# A nanobody against ribosome-binding factor A: chemistry at a mixed greasy and charged site

The target is ribosome-binding factor A from an Acidobacteriota bacterium, a protein that helps the small ribosomal subunit mature. The binder is a nanobody, a single antibody domain that reaches its target mostly through three loops, CDR1, CDR2 and CDR3. The site poses a mixed problem: a small greasy patch lies between a helix and a strand, with arginines and glutamates crowded around it. A binder has to bury oily side chains in the patch and also meet each charge with a suitable partner.

Everything below, structures and outcomes alike, is computed by a structure prediction model; none of it has been tested at the bench.

Target sequence: MEQRALKHHRERLGEAIREEIGAILEGELGDPRIGLVTVSEVMIASNGKSAIVLVAVAGEEQEAVDTLEGLAAATGYIRHEVAARLGLRVAPELLFRLDQTERYGGRVEELLKRVNKRKKSSR

Starting binder sequence: QVQLVESGGGLVQAGGSLRLSCAVSGRTSGVLAVGWFRQAPGKEREFVAGIRWRSGSTYVADSAKGRFTISRDNAKNSVYLQMDSLKPEDTALYYCAAAEVIGANFWGQEELYDYWGQGTQVTVSS

In silico complex, binder last:
């Protein structure tokens, strides 16, 4: 059902958001819980309201959990900055997830389907 | 790969108390939050309270604020919901759920929780 043009737009937007979050993570957050982290991918739900931000964190799993707590605390700042830098009226809600070695696509795709399907089901 | 098992439900009179437990097991390294939801007959499932797995930060829905307290025991990988001053309106099947994402305003969005328990019944008689 999704148009090719709309899919390409979301993919370009996701890439732009990934780049801006990456820049913010490189030196604009002072939270000591945040370790060495990179943004692997940003996947925007087809309704445009949410974005799953996959992050890769160096270190052990506990350090990755600590990094995600720090990012969650900074979510409002990051969302605001992304909107401002990209000229968006409203940025998608940011949801952070660890990019585990298995496959971000399978589990993230299932999550995105639930987000989109819930809107349809409630009709 | 994550399993949640609720316990502690039962029949209680209005004004009474119950403590629900949620045992979390399996591959829990990706778990970032645990929430309690409830579903009364004929109603949609609603968020009750949640806890961030590592930090211990909690959030309690307005309907339960002041009456319910959520806590955790990391040694046992368990989350507890202490329910005091129970009302007949609290009668519901109570579920715990775990999420592998975090962000702002995510607590009541059921679709964000990857793993769900089977539920434990709480019945509050008048």
């Amino acid at each position: 059902m999704e148009q090719r043009a709309l899919k390409h737009h979301r993919e370009r937007l996701g890439e732009a958001i990934r780049e801006e979050i990456g820049a913010i993570l490189e030196g604009e957050l002072g939270d000591p819980r945040i370790g060495l982290v990179t943004v692997s991918e940003v996947m925007i739900a087809s309704n445009g309201k949410s974005a799953i931000v996959l992050v890769a964190v160096a270190g052990e799993e506990q350090e990755a959990v600590d990094t995600l707590e720090g990012l969650a605390a900074a979510t409002g700042y990051i969302r605001h900055e992304v909107a401002a830098r990209l000229g968006l009226r409203v940025a998608p809600e940011l949801l952070f997830r660890l990019d585990q070695t298995e496959r971000y696509g399978g589990r993230v795709e299932e999550l995105l389907k639930r987000v989109n399907k819930r809107k349809k089901s409630s009709r | 790969q994550v399993q949640l098992v609720e316990s502690g439900g039962g029949l209680v009179q209005a004004g009474g108390s119950l403590r629900l437990s949620c045992a979390v097991s399996g591959r829990t390294s990706g778990v970032l939050a645990v929430g309690w939801f409830r579903q009364a007959p004929g109603k949609e499932r609603e968020f009750v309270a949640g806890i961030r797995w590592r930090s211990g930060s909690t959030y309690v829905a307005d309907s339960a604020k002041g009456r319910f307290t959520i806590s955790r025991d990391n040694a046992k990988n368990s989350v507890y919901l202490q329910m005091d001053s129970l009302k007949p309106e609290d009668t519901a099947l109570y579920y715990c759920a775990a999420a592998e994402v975090i962000g702002a305003n995510f607590w009541g969005q059921e679709e964000l929780y990857d793993y769900w328990g089977q539920g434990t019944q709480v019945t509050v008689s008048s």

Residue numbers run sequentially along each chain as shown, not by an antibody numbering scheme. On the target, Leu68 and Ala72 (helix) and Phe96 (strand) form much of the greasy patch. Glu69 and Glu93 supply negative charge, while Arg97, Arg107, Arg114 and Arg118 supply positive charge. The starting binder is the first baseline.

## The greasy patch and the arginine cluster

The first variant carries one replacement in CDR3, I102R. The complex formed by the target and the binder bearing I102R is likely much looser than with the baseline, which stays as it is. In the baseline, binder Ile102 rests against target Leu68 and Ala72, and its backbone hydrogen-bonds with the backbone of Phe96. With Arg102, the model no longer places this residue with confidence. A likely reason is that a long, charged side chain is a poor substitute for an oily one against Leu68 and Ala72.

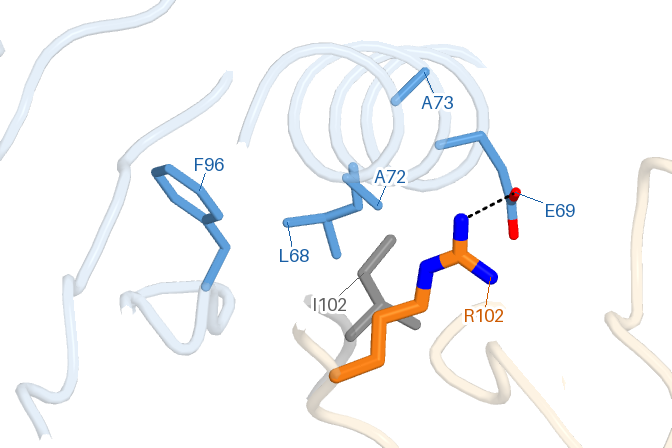
I102R in close-up, with the old side chain in gray, the new one in orange and target residues, including Leu68, Ala72 and Phe96, in blue. Throughout, dashed lines are the polar contacts of just the one model drawn; a bond that most other predictions lack is treated as absent in the text.

The next variant is D114A, near the far end of CDR3. Per the model, D114A probably lowers affinity for the target by a wide margin, so the baseline holds. Binder Asp114 forms a salt bridge with target Arg114. Alanine has no charge to offer that arginine, which probably accounts for at least part of the loss; the new residue has no reliable placement.

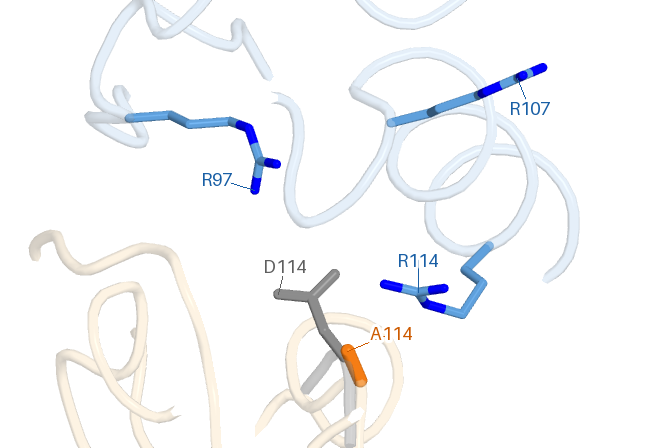
D114A in close-up, with target Arg97, Arg107 and Arg114.

## The tight turn of CDR3

A104P replaces a small residue in the middle of CDR3. If the binder takes on A104P, its engagement with the target will likely be severely impaired, and the baseline is kept. Ala104 makes only slight contact with target Thr75, Glu93 and Leu94, so little direct contact is at stake. Proline restricts the backbone, and the loop may no longer adopt the shape it needs; the variant's contacts here are too uncertain to confirm that.

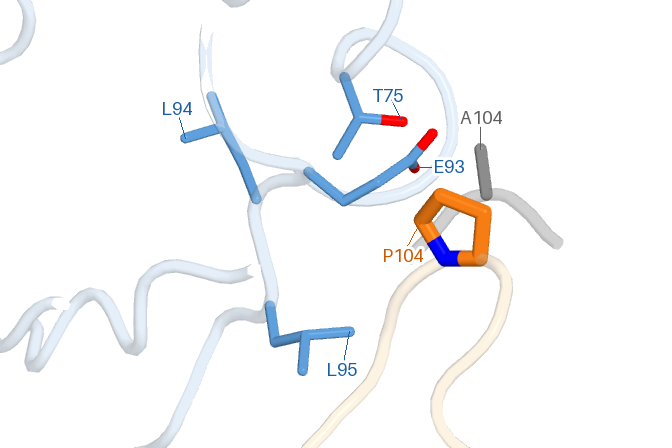
A104P in close-up, with target Thr75, Glu93, Leu94 and Leu95.

One position earlier, the variant is G103R. The annotation for G103R reads: probably a much worse binder. The baseline does not change. Gly103 lightly touches target Thr75, Leu94 and Leu95. Arginine is the opposite of glycine in size and adds a charge, so crowding beside those residues is a plausible cause. The model gives no dependable position for it.

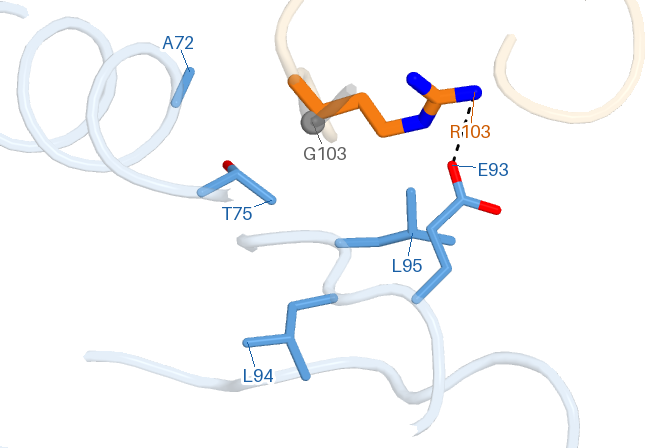
G103R in close-up, with target Ala72, Thr75, Glu93, Leu94 and Leu95.

The following variant combines three replacements: L32Y in CDR1, with I102L and A104R in CDR3. The complex formed by the target and the binder bearing all three is likely far looser than with the baseline, which remains in place. Leu32 and Ile102 both cover target Leu68 in the baseline, and Ala104 sits lightly by Thr75, Glu93 and Leu94. None of the three new residues is placed with confidence. Arg104 brings bulk and charge to a spot held by a small residue, which may contribute, but the blame cannot be divided among the three.

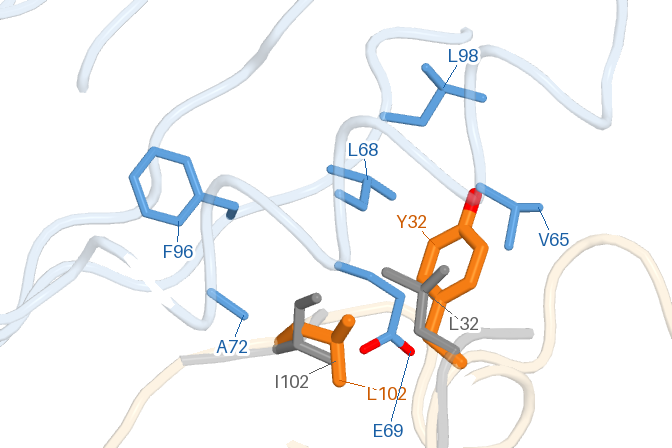
I102L and L32Y in close-up, with target Val65, Leu68, Glu69, Ala72, Phe96 and Leu98.

## The acidic end of CDR3

E111D shortens an acidic side chain without changing its charge. Per the model, E111D probably lowers affinity for the target, a plain loss rather than a severe one, and the baseline stands. Glu111 forms a salt bridge with target Arg118, lies against Arg114, Val115 and Arg118, and uses its backbone for a hydrogen bond to Arg114. Aspartate is shorter, so it may reach these partners less well, though its modelled position is unsettled.

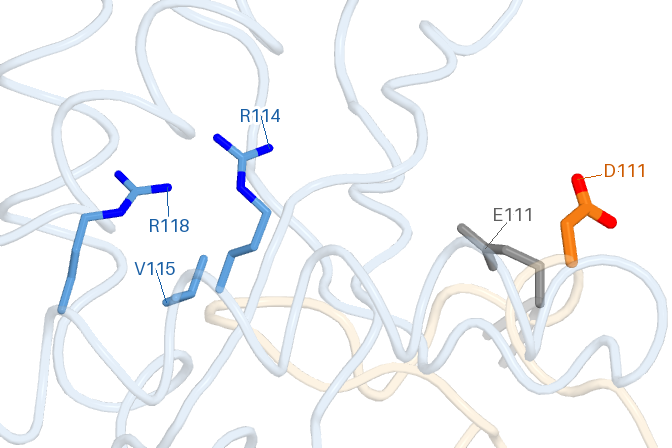
E111D in close-up, with target Arg114, Val115 and Arg118.

Y115S removes an aromatic ring from the end of CDR3. If the binder takes on Y115S, its engagement with the target will likely be impaired, and the baseline carries on. Tyr115 hydrogen-bonds to target Arg107; Ser115 keeps no steady contact with the target. Elsewhere, binder Arg54 comes to rest on Glu69 and binder Asp114 pairs with Arg97, yet these gains do not offset the predicted loss. Serine is probably too small to replace what tyrosine does here.

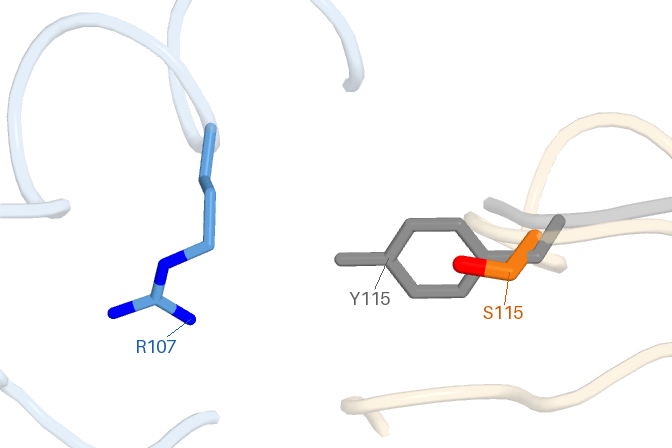
Y115S in close-up, with target Arg107.

## CDR1 and the loop beside Glu93

L32I swaps one oily side chain in CDR1 for another of the same size but different branching. The annotation for L32I reads: probably a worse binder. The baseline is unchanged. Leu32 packs against target Leu68, and the model cannot settle Ile32 in its place. Since greasiness and size barely change, the side chain's shape is the likeliest difference that matters.

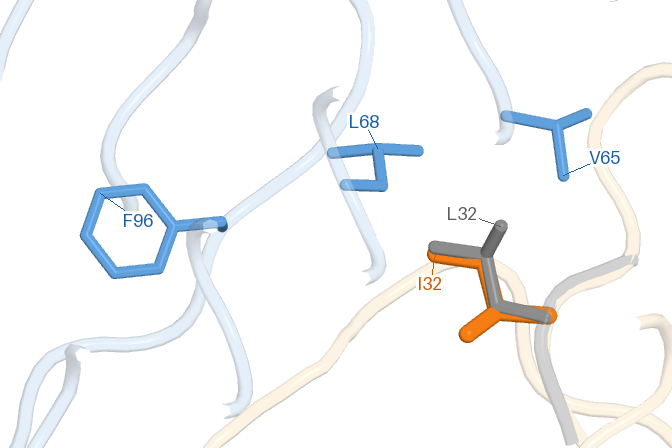
L32I in close-up, with target Val65, Leu68 and Phe96.

N105Q lengthens a polar side chain in CDR3 while keeping its amide group. The complex formed by the target and the binder bearing N105Q is likely looser than with the baseline, which is retained. Asn105 has only a light contact with target Glu93, and Gln105 has no well-defined pose. Because the chemical group is the same, the extra length is the likelier problem.

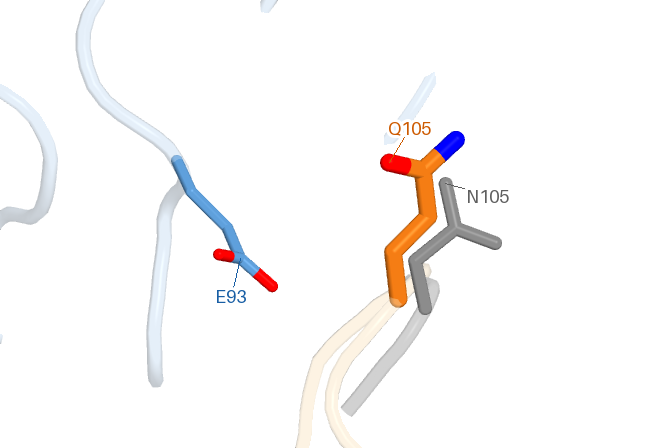
N105Q in close-up, with target Glu93.

## Charge at the ends of CDR3

Y115R returns to position 115 with a positive charge. Per the model, Y115R probably lowers affinity for the target sharply, and the baseline stays. The baseline's Tyr115 hydrogen-bonds to target Arg107. An arginine here would set like charge against like, a probable source of repulsion, and the model does not place it reliably.

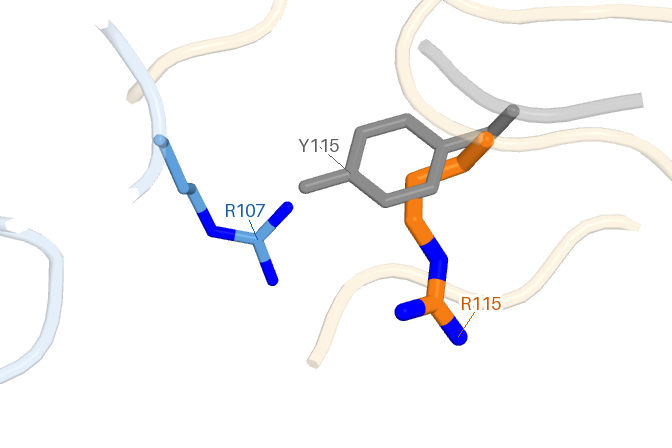
Y115R in close-up, with target Arg107.

N105D keeps the size of asparagine at position 105 but makes it acidic. If the binder takes on N105D, its engagement with the target will likely be enhanced, and this variant becomes the new baseline. The contact itself hardly changes: both Asn105 and Asp105 lightly touch target Glu93. An acid beside an acid would not be expected to help, so the local contacts leave the gain unexplained.

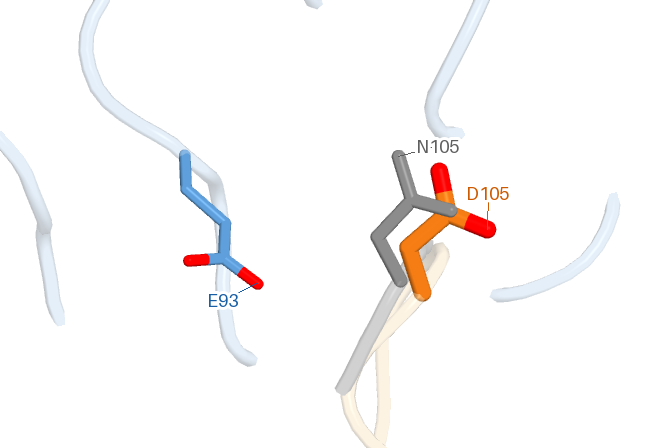
N105D in close-up, with target Glu93.

Y113E, made on the N105D baseline, trades an aromatic residue for an acidic one. The annotation for Y113E reads: probably a much worse binder. The N105D design remains the baseline. Tyr113 only lightly touches target Arg114, and Glu113 lacks a trustworthy pose. Opposite charges might suggest a benefit near an arginine, and the contacts do not explain why the prediction goes the other way.

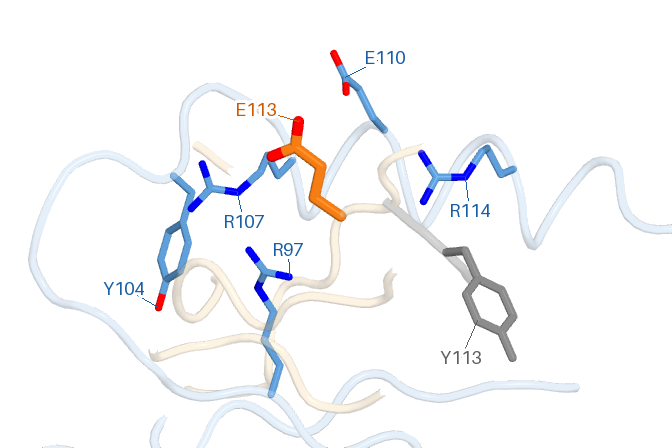
Y113E in close-up, laid onto the earlier design's pose, with target Arg97, Tyr104, Arg107, Glu110 and Arg114.

## The greasy patch again, then Glu93 and the helix edge

I102K brings a different positive charge to position 102. The complex formed by the target and the binder bearing I102K is likely much looser than with the baseline, which does not move. Ile102 covers target Leu68, Glu69 and Ala72 and keeps its backbone pairing with Phe96; Lys102 has no confident placement. As with arginine, a charged side chain probably suits this oily surface badly, even with Glu69 nearby.

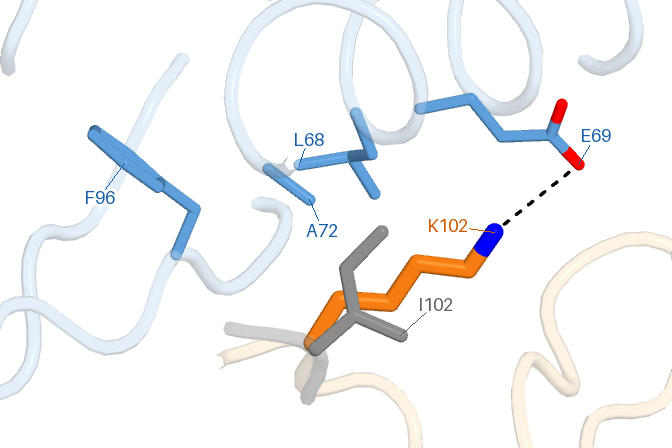
I102K in close-up, with target Leu68, Glu69, Ala72 and Phe96.

Q109R adds a positive charge in CDR3. Per the model, Q109R probably boosts affinity for the target, and it is carried forward as the new baseline. Gln109 hydrogen-bonds to target Glu93; Arg109 forms a salt bridge with it instead. That pairing of opposite charges is the likely benefit, apparently outweighing the cost of sitting close to Arg118, which is also positive. Binder Arg54 also gains contact with Gln62 and a salt bridge with Asp66.

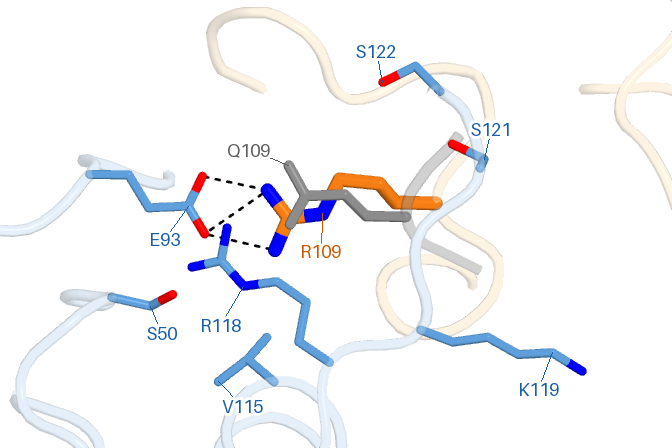
Q109R in close-up, with target Glu93, Arg118 and neighboring residues.

The last variant makes three replacements on that baseline: R54G in CDR2, with D114E and Y115D in CDR3. If the binder takes on all three, its engagement with the target will likely be enhanced, and the variant becomes the baseline. Gly54 gives up Arg54's contacts with target Gln62, Val65 and Asp66, and its backbone hydrogen-bonds to Glu69. Glu114 exchanges the salt bridge with Arg114 for ones with Arg97 and Arg107, and Asp115 replaces tyrosine's hydrogen bond to Arg107 with a salt bridge. Binder Glu100 loses its packing on Arg97. More acid facing the arginines may help, but no variant separates the three.

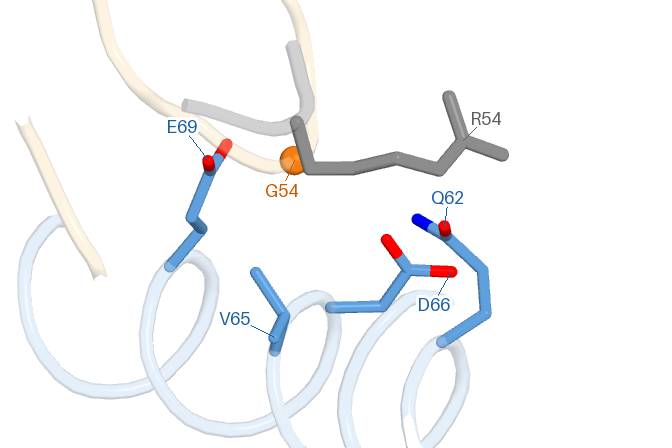
R54G in close-up, with target Gln62, Val65, Asp66 and Glu69.

## What this target wants from a binder

The last variant is the best design overall, with predicted binding far better than the starting binder's. It carries R54G, N105D, Q109R, D114E and Y115D.

Final binder sequence: QVQLVESGGGLVQAGGSLRLSCAVSGRTSGVLAVGWFRQAPGKEREFVAGIRWGSGSTYVADSAKGRFTISRDNAKNSVYLQMDSLKPEDTALYYCAAAEVIGADFWGREELYEDWGQGTQVTVSS

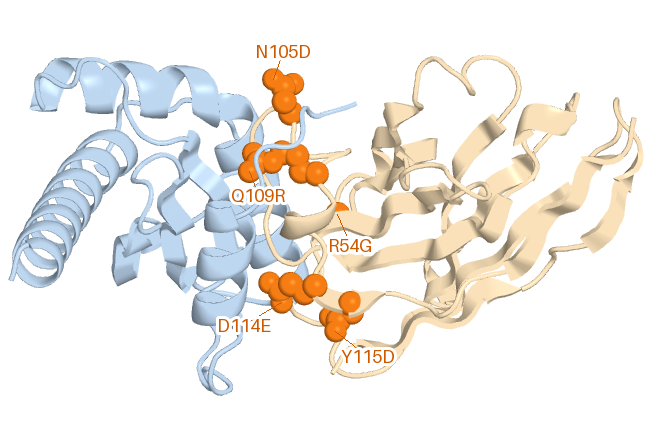
The whole final complex, with the target in pale blue, the binder in pale orange and the side chains that differ from the start as orange spheres.

The predictions favor an oily core. Position 102 wants an uncharged, greasy side chain against Leu68 and Ala72: isoleucine serves, while arginine and lysine both fare far worse. Leucine is the best choice seen at 32; isoleucine is worse, and tyrosine appears only in a losing combination. Positions 103 and 104 favor the original glycine and alanine, so avoid arginine at 103 and proline at 104.

Around that core, charge has to match its neighbor. Arginine at 109 suits Glu93. An acid at 114 suits the arginine cluster, where alanine does badly. Position 115 disfavors arginine and serine; aspartate looks promising there, but, like Gly54 and Glu114, it is supported only as part of a combination. Glutamate is preferred to the shorter aspartate at 111, whereas 105 favors compact aspartate over asparagine, and asparagine over glutamine. In the final model Asp105 pairs with target Arg123, a possible clue to its value.

Nor is acid near arginine a universal remedy: at 113, the predictions favor keeping tyrosine over glutamate.